The starting design is a 71-residue minibinder whose strands and loops lie against a helix and the strands of its target, probable prefoldin subunit 6 from Spirurina. All structures and binding outcomes here are computed, not measured.

Target sequence: MIMNNFVDRERNMVNRQQLEGQLTENNLVKTELDLLDDDATVYKLIGPVLVKQDLTEARQNVDKRIDYINTEIKRLEETMADAVKKQEEQKELLIKMQNSMKEMMSSTHK

Starting design: MPEVTFEEANIALRLEDDELVVELADGTEHRVPRGRRVTVRTPDGRVVSAFFLFEDDDGELVGAFLFVRPR

Structure prediction before any mutation:
């Protein structure tokens, strides 16, 4: 079964949806962190352990994660755009082949 | 995951059916699906926001809880 173009597009769309969901989640966290006063405390649950976070560090970590996710989404968008471009080129090649066959069939060969 | 007690706010946390369950001292439960938040007032008057983020880029379960003072 050789459907590399379709499999790659579905995989990329699923990956993009997952990254976009992660971005939305992290933006919600960033919004809440930005609203906190300096006397608020932040804890992060890592597995079964609650770890107290410095507020400045927590904001920086969320910003870094958002930047990483945006970078990955950009990379996926470029990959998907390249796939669309290749499909358009294949369509144009198929149209040219169909026209060539039509002209060949219109030419009287024996 | 085992139940985790957050004594500062007197709440308990556990993972059940792919939801984060926040249990208050009065036995009230708040369920937080992945990618969602809940904001609750504890019996001592604190405001706690609980976020459930399932995995970070290292594959670890991550939750963020925020203490927000009342205005």
């Amino acid at each position: 079964m050789i459907m590399n173009n379709f499999v790659d597009r579905e995989r990329n769309m699923v990956n993009r949806q997952q990254l976009e969901g992660q971005l939305t989640e992290n933006n919600l966290v960033k919004t809440e962190l930005d609203l906190l006063d300096d006397d608020a405390t932040v804890y992060k649950l890592i597995g079964p352990v609650l770890v107290k976070q410095d507020l400045t560090e927590a904001r920086q970590n969320v910003d870094k994660r958002i930047d990483y996710i945006n970078t990955e989404i950009k990379r996926l968008e470029e990959t998907m755009a390249d796939a669309v471009k290749k499909q358009e080129e294949q369509k144009e090649l198929l149209i040219k082949m169909q026209n060539s066959m039509k002209e060949m069939m219109s030419s009287t060969h024996k | 995951m085992p139940e985790v007690t957050f004594e500062e706010a007197n709440i308990a946390l556990r993972l059940e059916d792919d939801e984060l369950v926040v249990e208050l001292a009065d036995g009230t439960e708040h369920r937080v699906p992945r990618g969602r938040r809940v904001t609750v007032r504890t019996p001592d008057g604190r405001v706690v926001s609980a976020f459930f983020l399932f995995e970070d880029d290292d594959g670890e379960l991550v939750g963020a809880f925020l203490f927000v003072r009342p205005r």

Binder Val4, Phe6 and Leu13 gather around target Leu50, and binder Gly63 hydrogen-bonds backbone to backbone with target Leu45. On the helix, binder Phe51 covers target Leu28, Val29 and Glu32, while binder Arg34 and Arg37 form salt bridges with target Glu25 and Glu32, respectively. Each candidate is made from, and compared with, the working design, the best binder so far.

Glu8Tyr replaces a loop glutamate that rests on target Tyr43 and hydrogen-bonds to it. Predicted binding is reduced. No reliable pose emerges, but a bulky ring may be a poor substitute for the carboxylate as a hydrogen-bond partner.

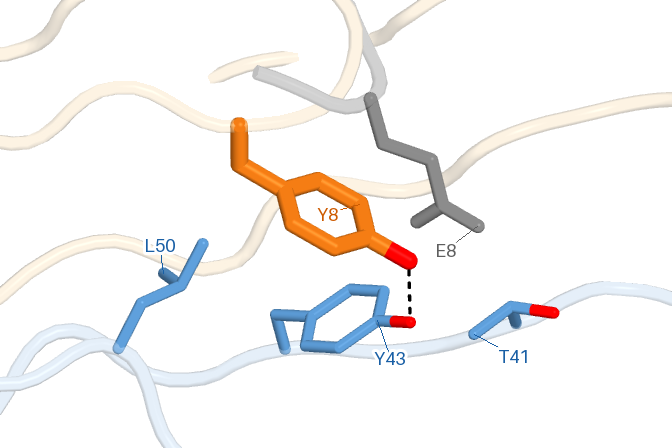
Glu8Tyr, with the old side chain in gray, the new one in orange, and target Thr41, Tyr43 and Leu50 in blue. Each close-up shows one of several predicted models, with close polar atoms joined by dashes; only those that persist from model to model count as bonds in the text.

Leu66Gln alters a residue of the binder's seventh strand that only grazes target Thr41 and Val42. The candidate is a poorer predicted binder. Its placement is uncertain; a polar amide may suit this strand less than a hydrocarbon side chain does.

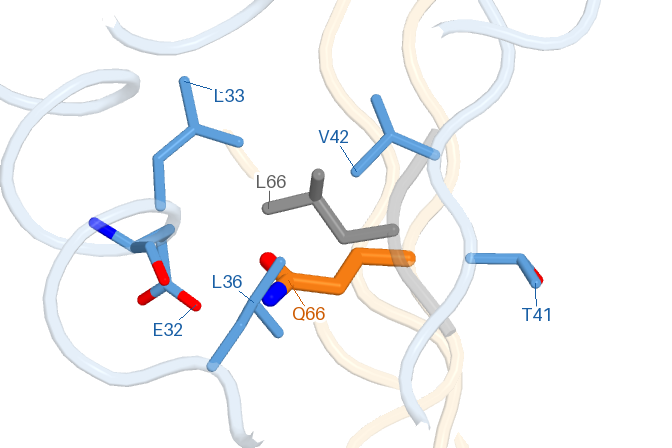
Leu66Gln laid onto the working design's pose, with target Glu32, Leu33, Leu36, Thr41 and Val42.

Met1Ser/Ser49Pro/Phe65Ile changes the N-terminal methionine, which lies on target Leu45, and two strand residues: Ser49 brushes target Glu32, and Phe65 brushes target Val42 and Tyr43. The predicted loss is large, with no dependable pose. Proline lacks a backbone NH and could disrupt the sheet, though any of the mutations may contribute.

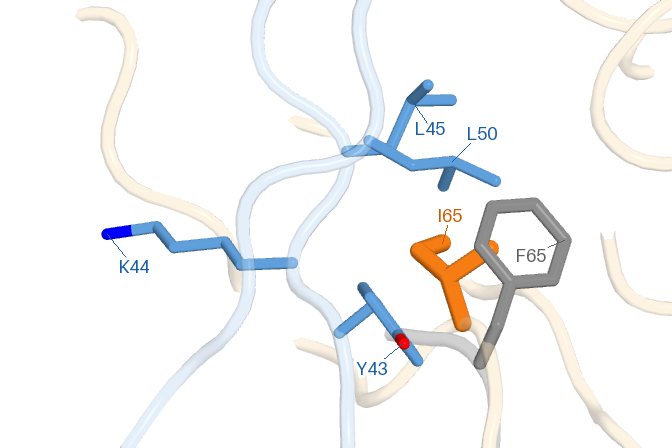
Phe65Ile with target Tyr43, Lys44, Leu45 and Leu50.

Leu20His/Gly35Lys/Phe51Ile affects three strands. Binder Leu20 skims target Leu45, binder Gly35 skims target Glu25 and Leu28, and binder Phe51 sits against the target helix. This candidate is predicted to bind worse and cannot be placed reliably. Losing the broad ring over target Leu28 and Val29 is one possible cause.

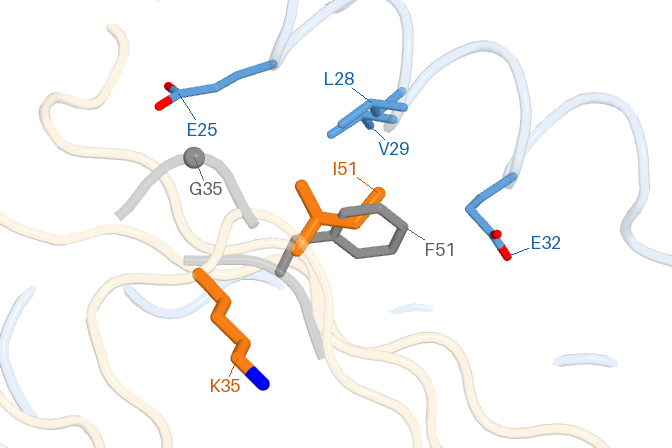
Phe51Ile and Gly35Lys with target Glu25, Leu28, Val29 and Glu32.

Gly35Val/Asp57Arg/Arg69Gln changes the same glycine, a loop aspartate just reaching target Tyr68, and a seventh-strand arginine with no steady partner. Predicted binding is greatly reduced. The pose is unresolved, and the sparse original contacts do not explain the loss.

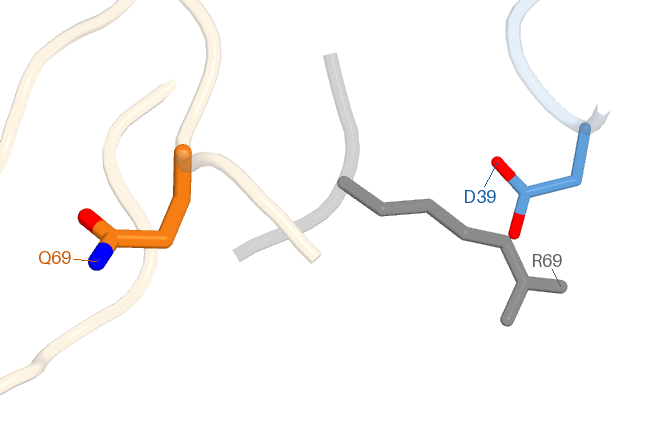
Arg69Gln superimposed on the working design's pose, with target Asp39.

Leu13His swaps a second-strand leucine that leans on target Leu50. The result is a predicted loss, without a trustworthy pose. A polar imidazole is probably a poor neighbour for that leucine, or for the binder's own core.

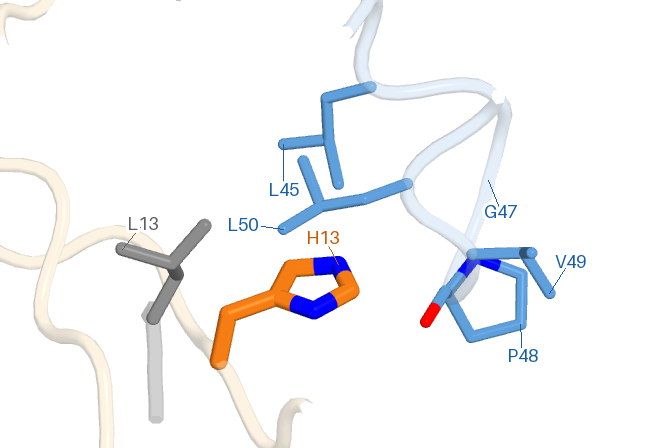
Leu13His with target Leu45, Gly47, Pro48, Val49 and Leu50.

Phe6Ile replaces a first-strand ring lying against target Tyr43 and Leu50. Predicted binding is improved, and this becomes the working design. Ile6 keeps both partners, although binder Leu13 and Val62 lose their packing against target Leu50 and Lys44, and binder Gly63 loses its backbone bond. A compact, strand-favoring side chain may let the binder settle differently.

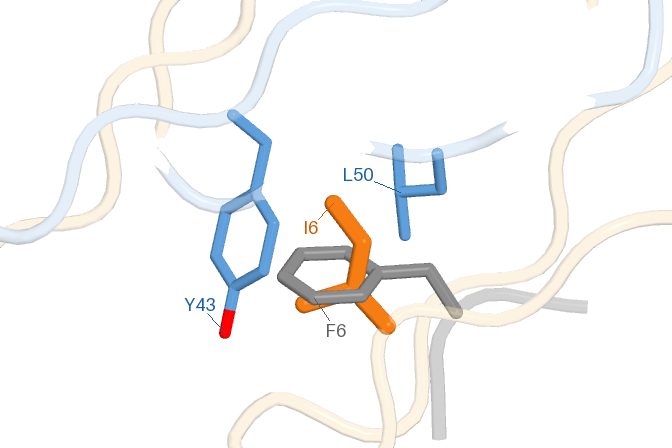
Phe6Ile with target Tyr43 and Leu50.

Arg37Leu/Phe51Tyr/Arg69Met alters strand residues facing the target helix. Both arginines now form salt bridges with target Glu32, binder Arg69 also touches target Leu36, and binder Phe51 covers target Leu28, Val29 and Glu32. The candidate is a far poorer predicted binder. Leu37 merely rests on target Glu32, and Met69 on target Leu36. Tyr51 keeps target Val29 but trades its other contacts for packing and a hydrogen bond with target Glu25. Removing the charged partners of target Glu32 is a likely, though unisolated, cause.

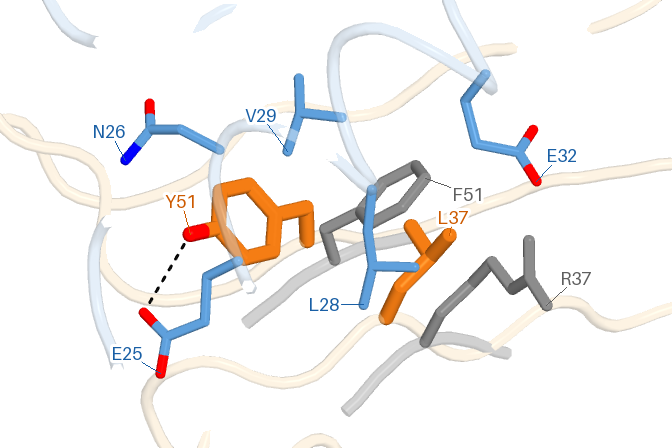
Phe51Tyr and Arg37Leu with target Glu25, Asn26, Leu28, Val29 and Glu32.

Ile11Leu/Gly63Glu changes a second-strand residue without steady target contact and a seventh-strand glycine that now only grazes target Leu45. The pair gives a predicted gain and is carried forward. Glu63 lies along target Lys44 and forms salt bridges with it and target Arg65, while binder Leu11 still has no steady partner. Charge pairing is the plausible reason, but an internal effect of Leu11 remains possible.

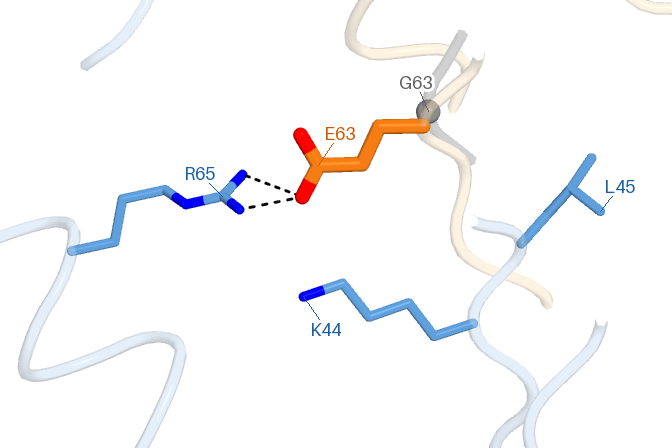
Gly63Glu with target Lys44, Leu45 and Arg65.

Glu8Arg/Phe67Tyr reverses the charge of a glutamate that now pairs with target Lys52 as well as Tyr43. It also adds a hydroxyl to a seventh-strand ring nestled among target Glu32, Leu33, Leu36 and Val42. Predicted binding is sharply reduced, and no clear pose results. Repulsion from the lysine, a hydroxyl in largely nonpolar surroundings, or both could be responsible.

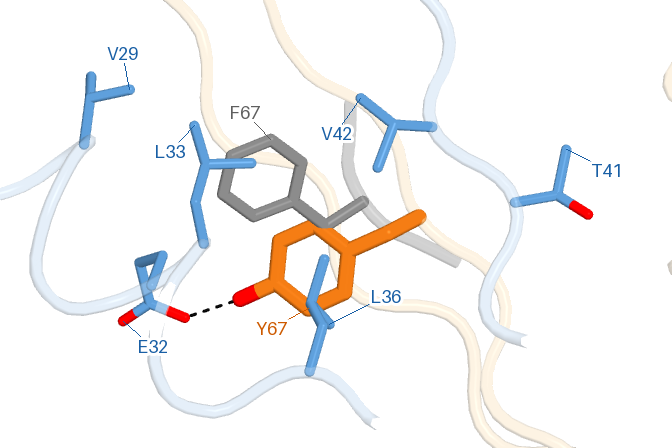
Phe67Tyr with target Val29, Glu32, Leu33, Leu36, Thr41 and Val42.

Val68Ala trims a strand residue whose backbone bonds to target Thr41 and whose side chain meets target Tyr43. This is predicted to weaken binding greatly, leaving the placement uncertain. Alanine can make the same backbone bond, so the loss probably reflects valine's packing and its preference for strands.

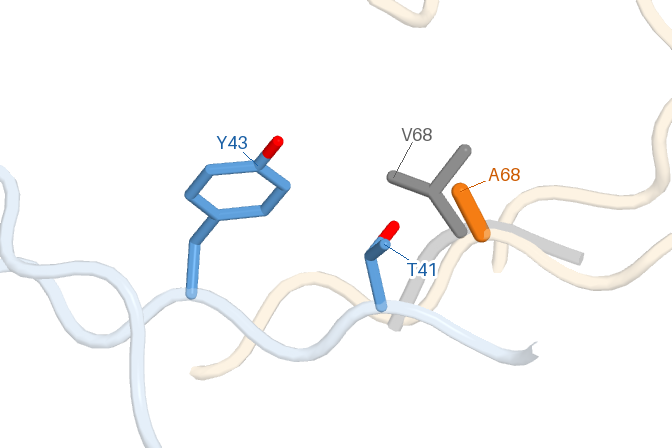
Val68Ala with target Thr41 and Tyr43.

Phe65Val shrinks a seventh-strand residue now seated against target Val29, Lys44 and Val62. The candidate is predicted to bind worse. Val65 only brushes target Val42, Tyr43 and Lys44, and the binder's N-terminal stretch loses contacts with target Gly47 and Pro48, although binder Glu63 gains a backbone bond to target Leu45. Valine seems too short to reach the target's helices.

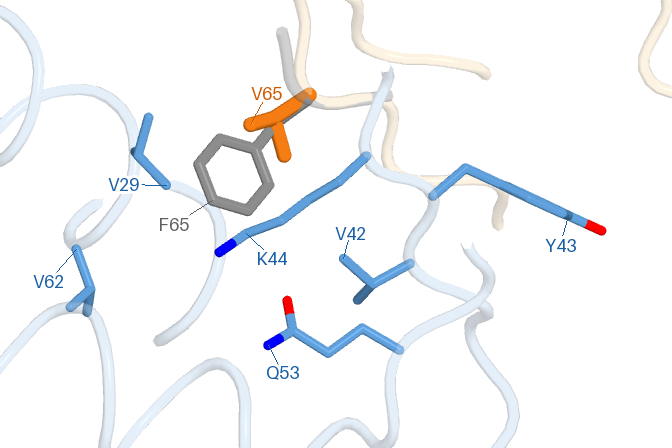
Phe65Val with target Val29, Val42, Tyr43, Lys44, Gln53 and Val62.

Glu8Arg/Phe65Glu/Phe67Tyr changes the glutamate beside target Tyr43 and Lys52, the ring against target Val29, Lys44 and Val62, and the ring beside target Leu33 and Leu36. A large predicted loss follows, with no reliable pose. A carboxylate between valines is probably costly, but the other two mutations already give a large loss without it.

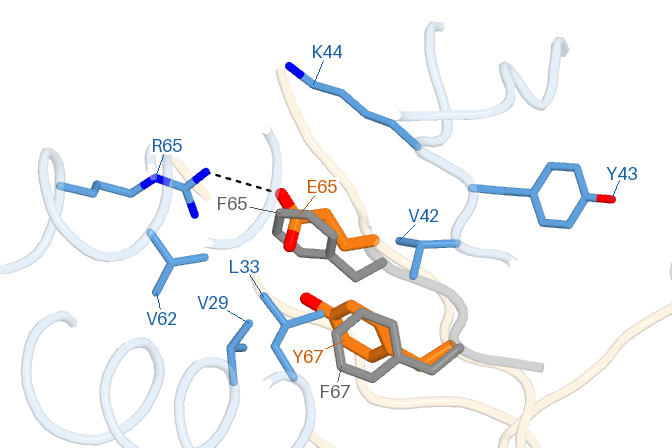
Phe67Tyr and Phe65Glu with target Val29, Leu33, Val42, Tyr43, Lys44, Val62 and Arg65.

Phe54Ala/Phe65Trp/Leu66Ile changes a loop residue with no steady partner, the ring against target Val29, Lys44 and Val62, and a leucine whose backbone now bonds to target Tyr43. The candidate is a better predicted binder and becomes the working design. Trp65 keeps the old ring's partners and adds target Val42, Gln53 and Ala58. Ile66 retains the backbone bond and also packs against target Tyr43, while Ala54 makes a backbone hydrogen bond to target Glu25. Fuller packing by the indole is plausible, but all three gain contacts, so none earns sole credit.

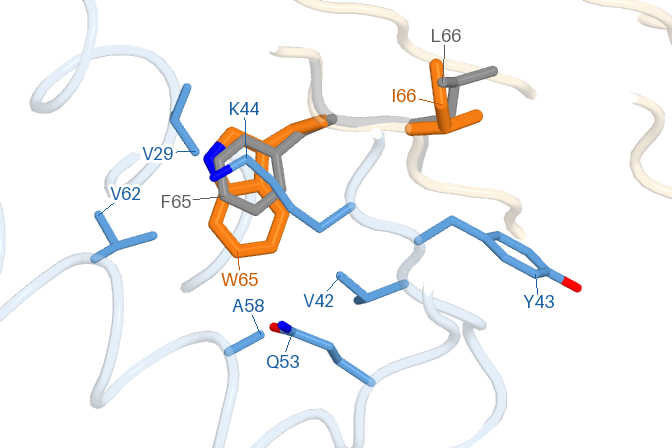
Phe65Trp and Leu66Ile with target Val29, Val42, Tyr43, Lys44, Gln53, Ala58 and Val62.

Val4Ile/Phe67Lys enlarges a first-strand residue on target Leu50 and replaces the ring among target Glu32, Leu33, Leu36 and Val42. Predicted binding is much reduced, and the pose is unresolved. Burying a charge among leucines seems the likelier cause, even with a glutamate nearby, though Val4Ile is not tested alone.

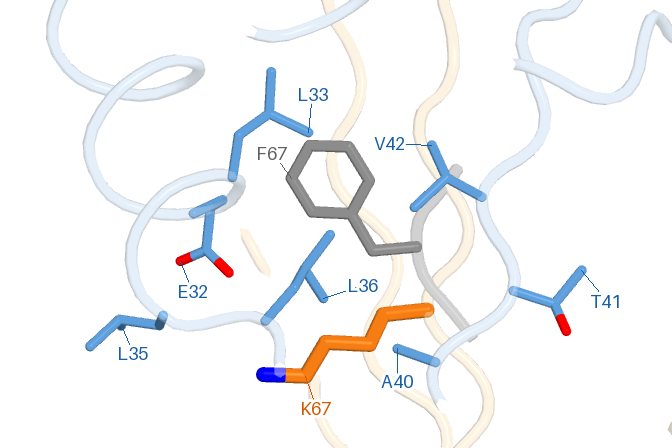
Phe67Lys with target Glu32, Leu33, Leu35, Leu36, Ala40, Thr41 and Val42.

Leu15Val/Val40Phe changes residues in the second and fifth strands, neither in steady contact with the target. Predicted binding is essentially unchanged, and the pair is not kept. Both stay off the interface, and renewed salt bridges from binder Glu8 and Glu63 to target Lys52 and Lys44 bring no evident benefit.

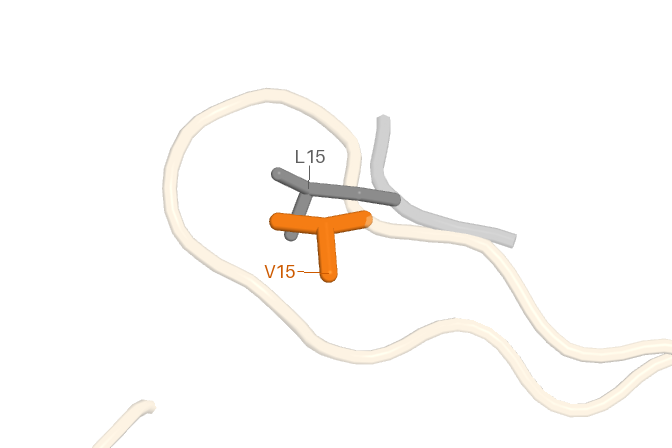
Leu15Val, with no target residue close enough to draw.

Thr5Ile replaces a first-strand residue at the fringe of target Leu50. The candidate is predicted to bind about as well, so the working design stands. Ile5 still only grazes that leucine, which suggests its added hydrophobic surface goes largely unused.

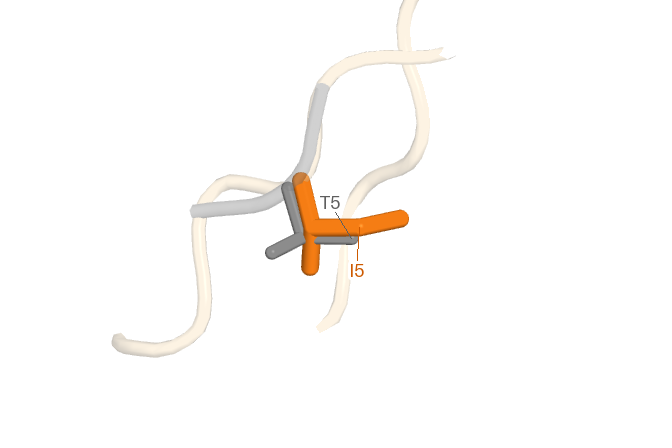
Thr5Ile, with no target residue near enough to show.

Glu63Gly/Trp65Phe restores two starting residues. Binder Glu63 by now only skims target Lys44 and Leu45, whereas binder Trp65 reaches between the target's strands and helices. Predicted binding is reduced. Phe65 retains only target Val29 and Lys44, and Gly63 brushes target Leu45. Lost indole packing probably matters, although glycine may also loosen the strand.

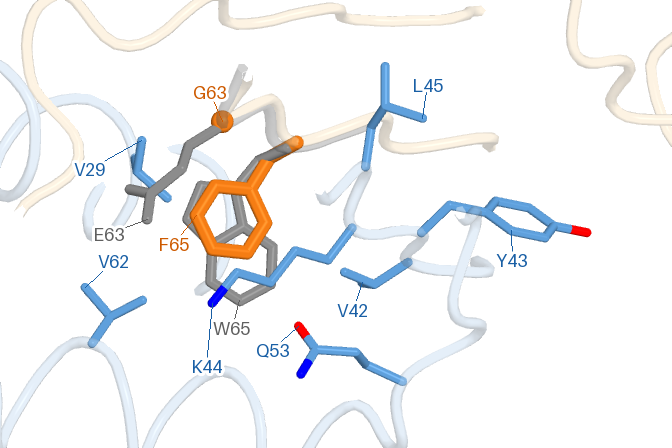
Trp65Phe and Glu63Gly with target Val29, Val42, Tyr43, Lys44, Leu45, Gln53 and Val62.

The best design overall carries Phe6Ile/Ile11Leu/Phe54Ala/Gly63Glu/Phe65Trp/Leu66Ile. It is predicted to bind far better than the start, with a confidently modelled interface.

Final design: MPEVTIEEANLALRLEDDELVVELADGTEHRVPRGRRVTVRTPDGRVVSAFFLAEDDDGELVEAWIFVRPR

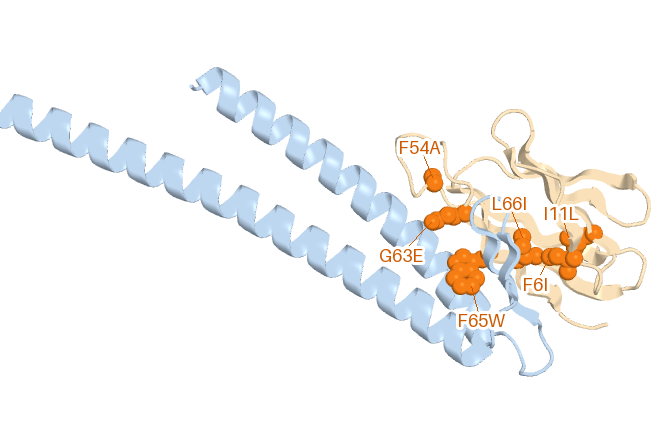
The final complex, with the target pale blue, the binder pale orange and side chains that differ from the start as orange spheres.

The predictions favor a binder strand that extends the target's sheet, with binder Ala64, Ile66 and Val68 bonding to the backbone of target Leu45, Tyr43 and Thr41. One face of that strand suits large hydrophobic rings: tryptophan at 65, reaching target Val29, Val42, Ala58 and Val62, and phenylalanine at 67, against target Leu33 and Leu36. The other suits branched hydrophobic residues at 66 and 68, which join binder Val4 and Ile6 over target Tyr43 and Leu50. Around this core, the favored design keeps binder Phe51 on the helix, binder Arg37 and Arg69 beside target Glu32, and binder Glu8 bonded to target Tyr43, while an acid near target Lys44 and Arg65 may help.

The predictions disfavor shrinking binder positions 65 or 68, polar replacements at 13 or 66, and tyrosine at 8. Combined mutations also suggest, less firmly, avoiding a hydroxyl or charge at 67, a positive charge at 8, and removal of the arginines that pair with target Glu32.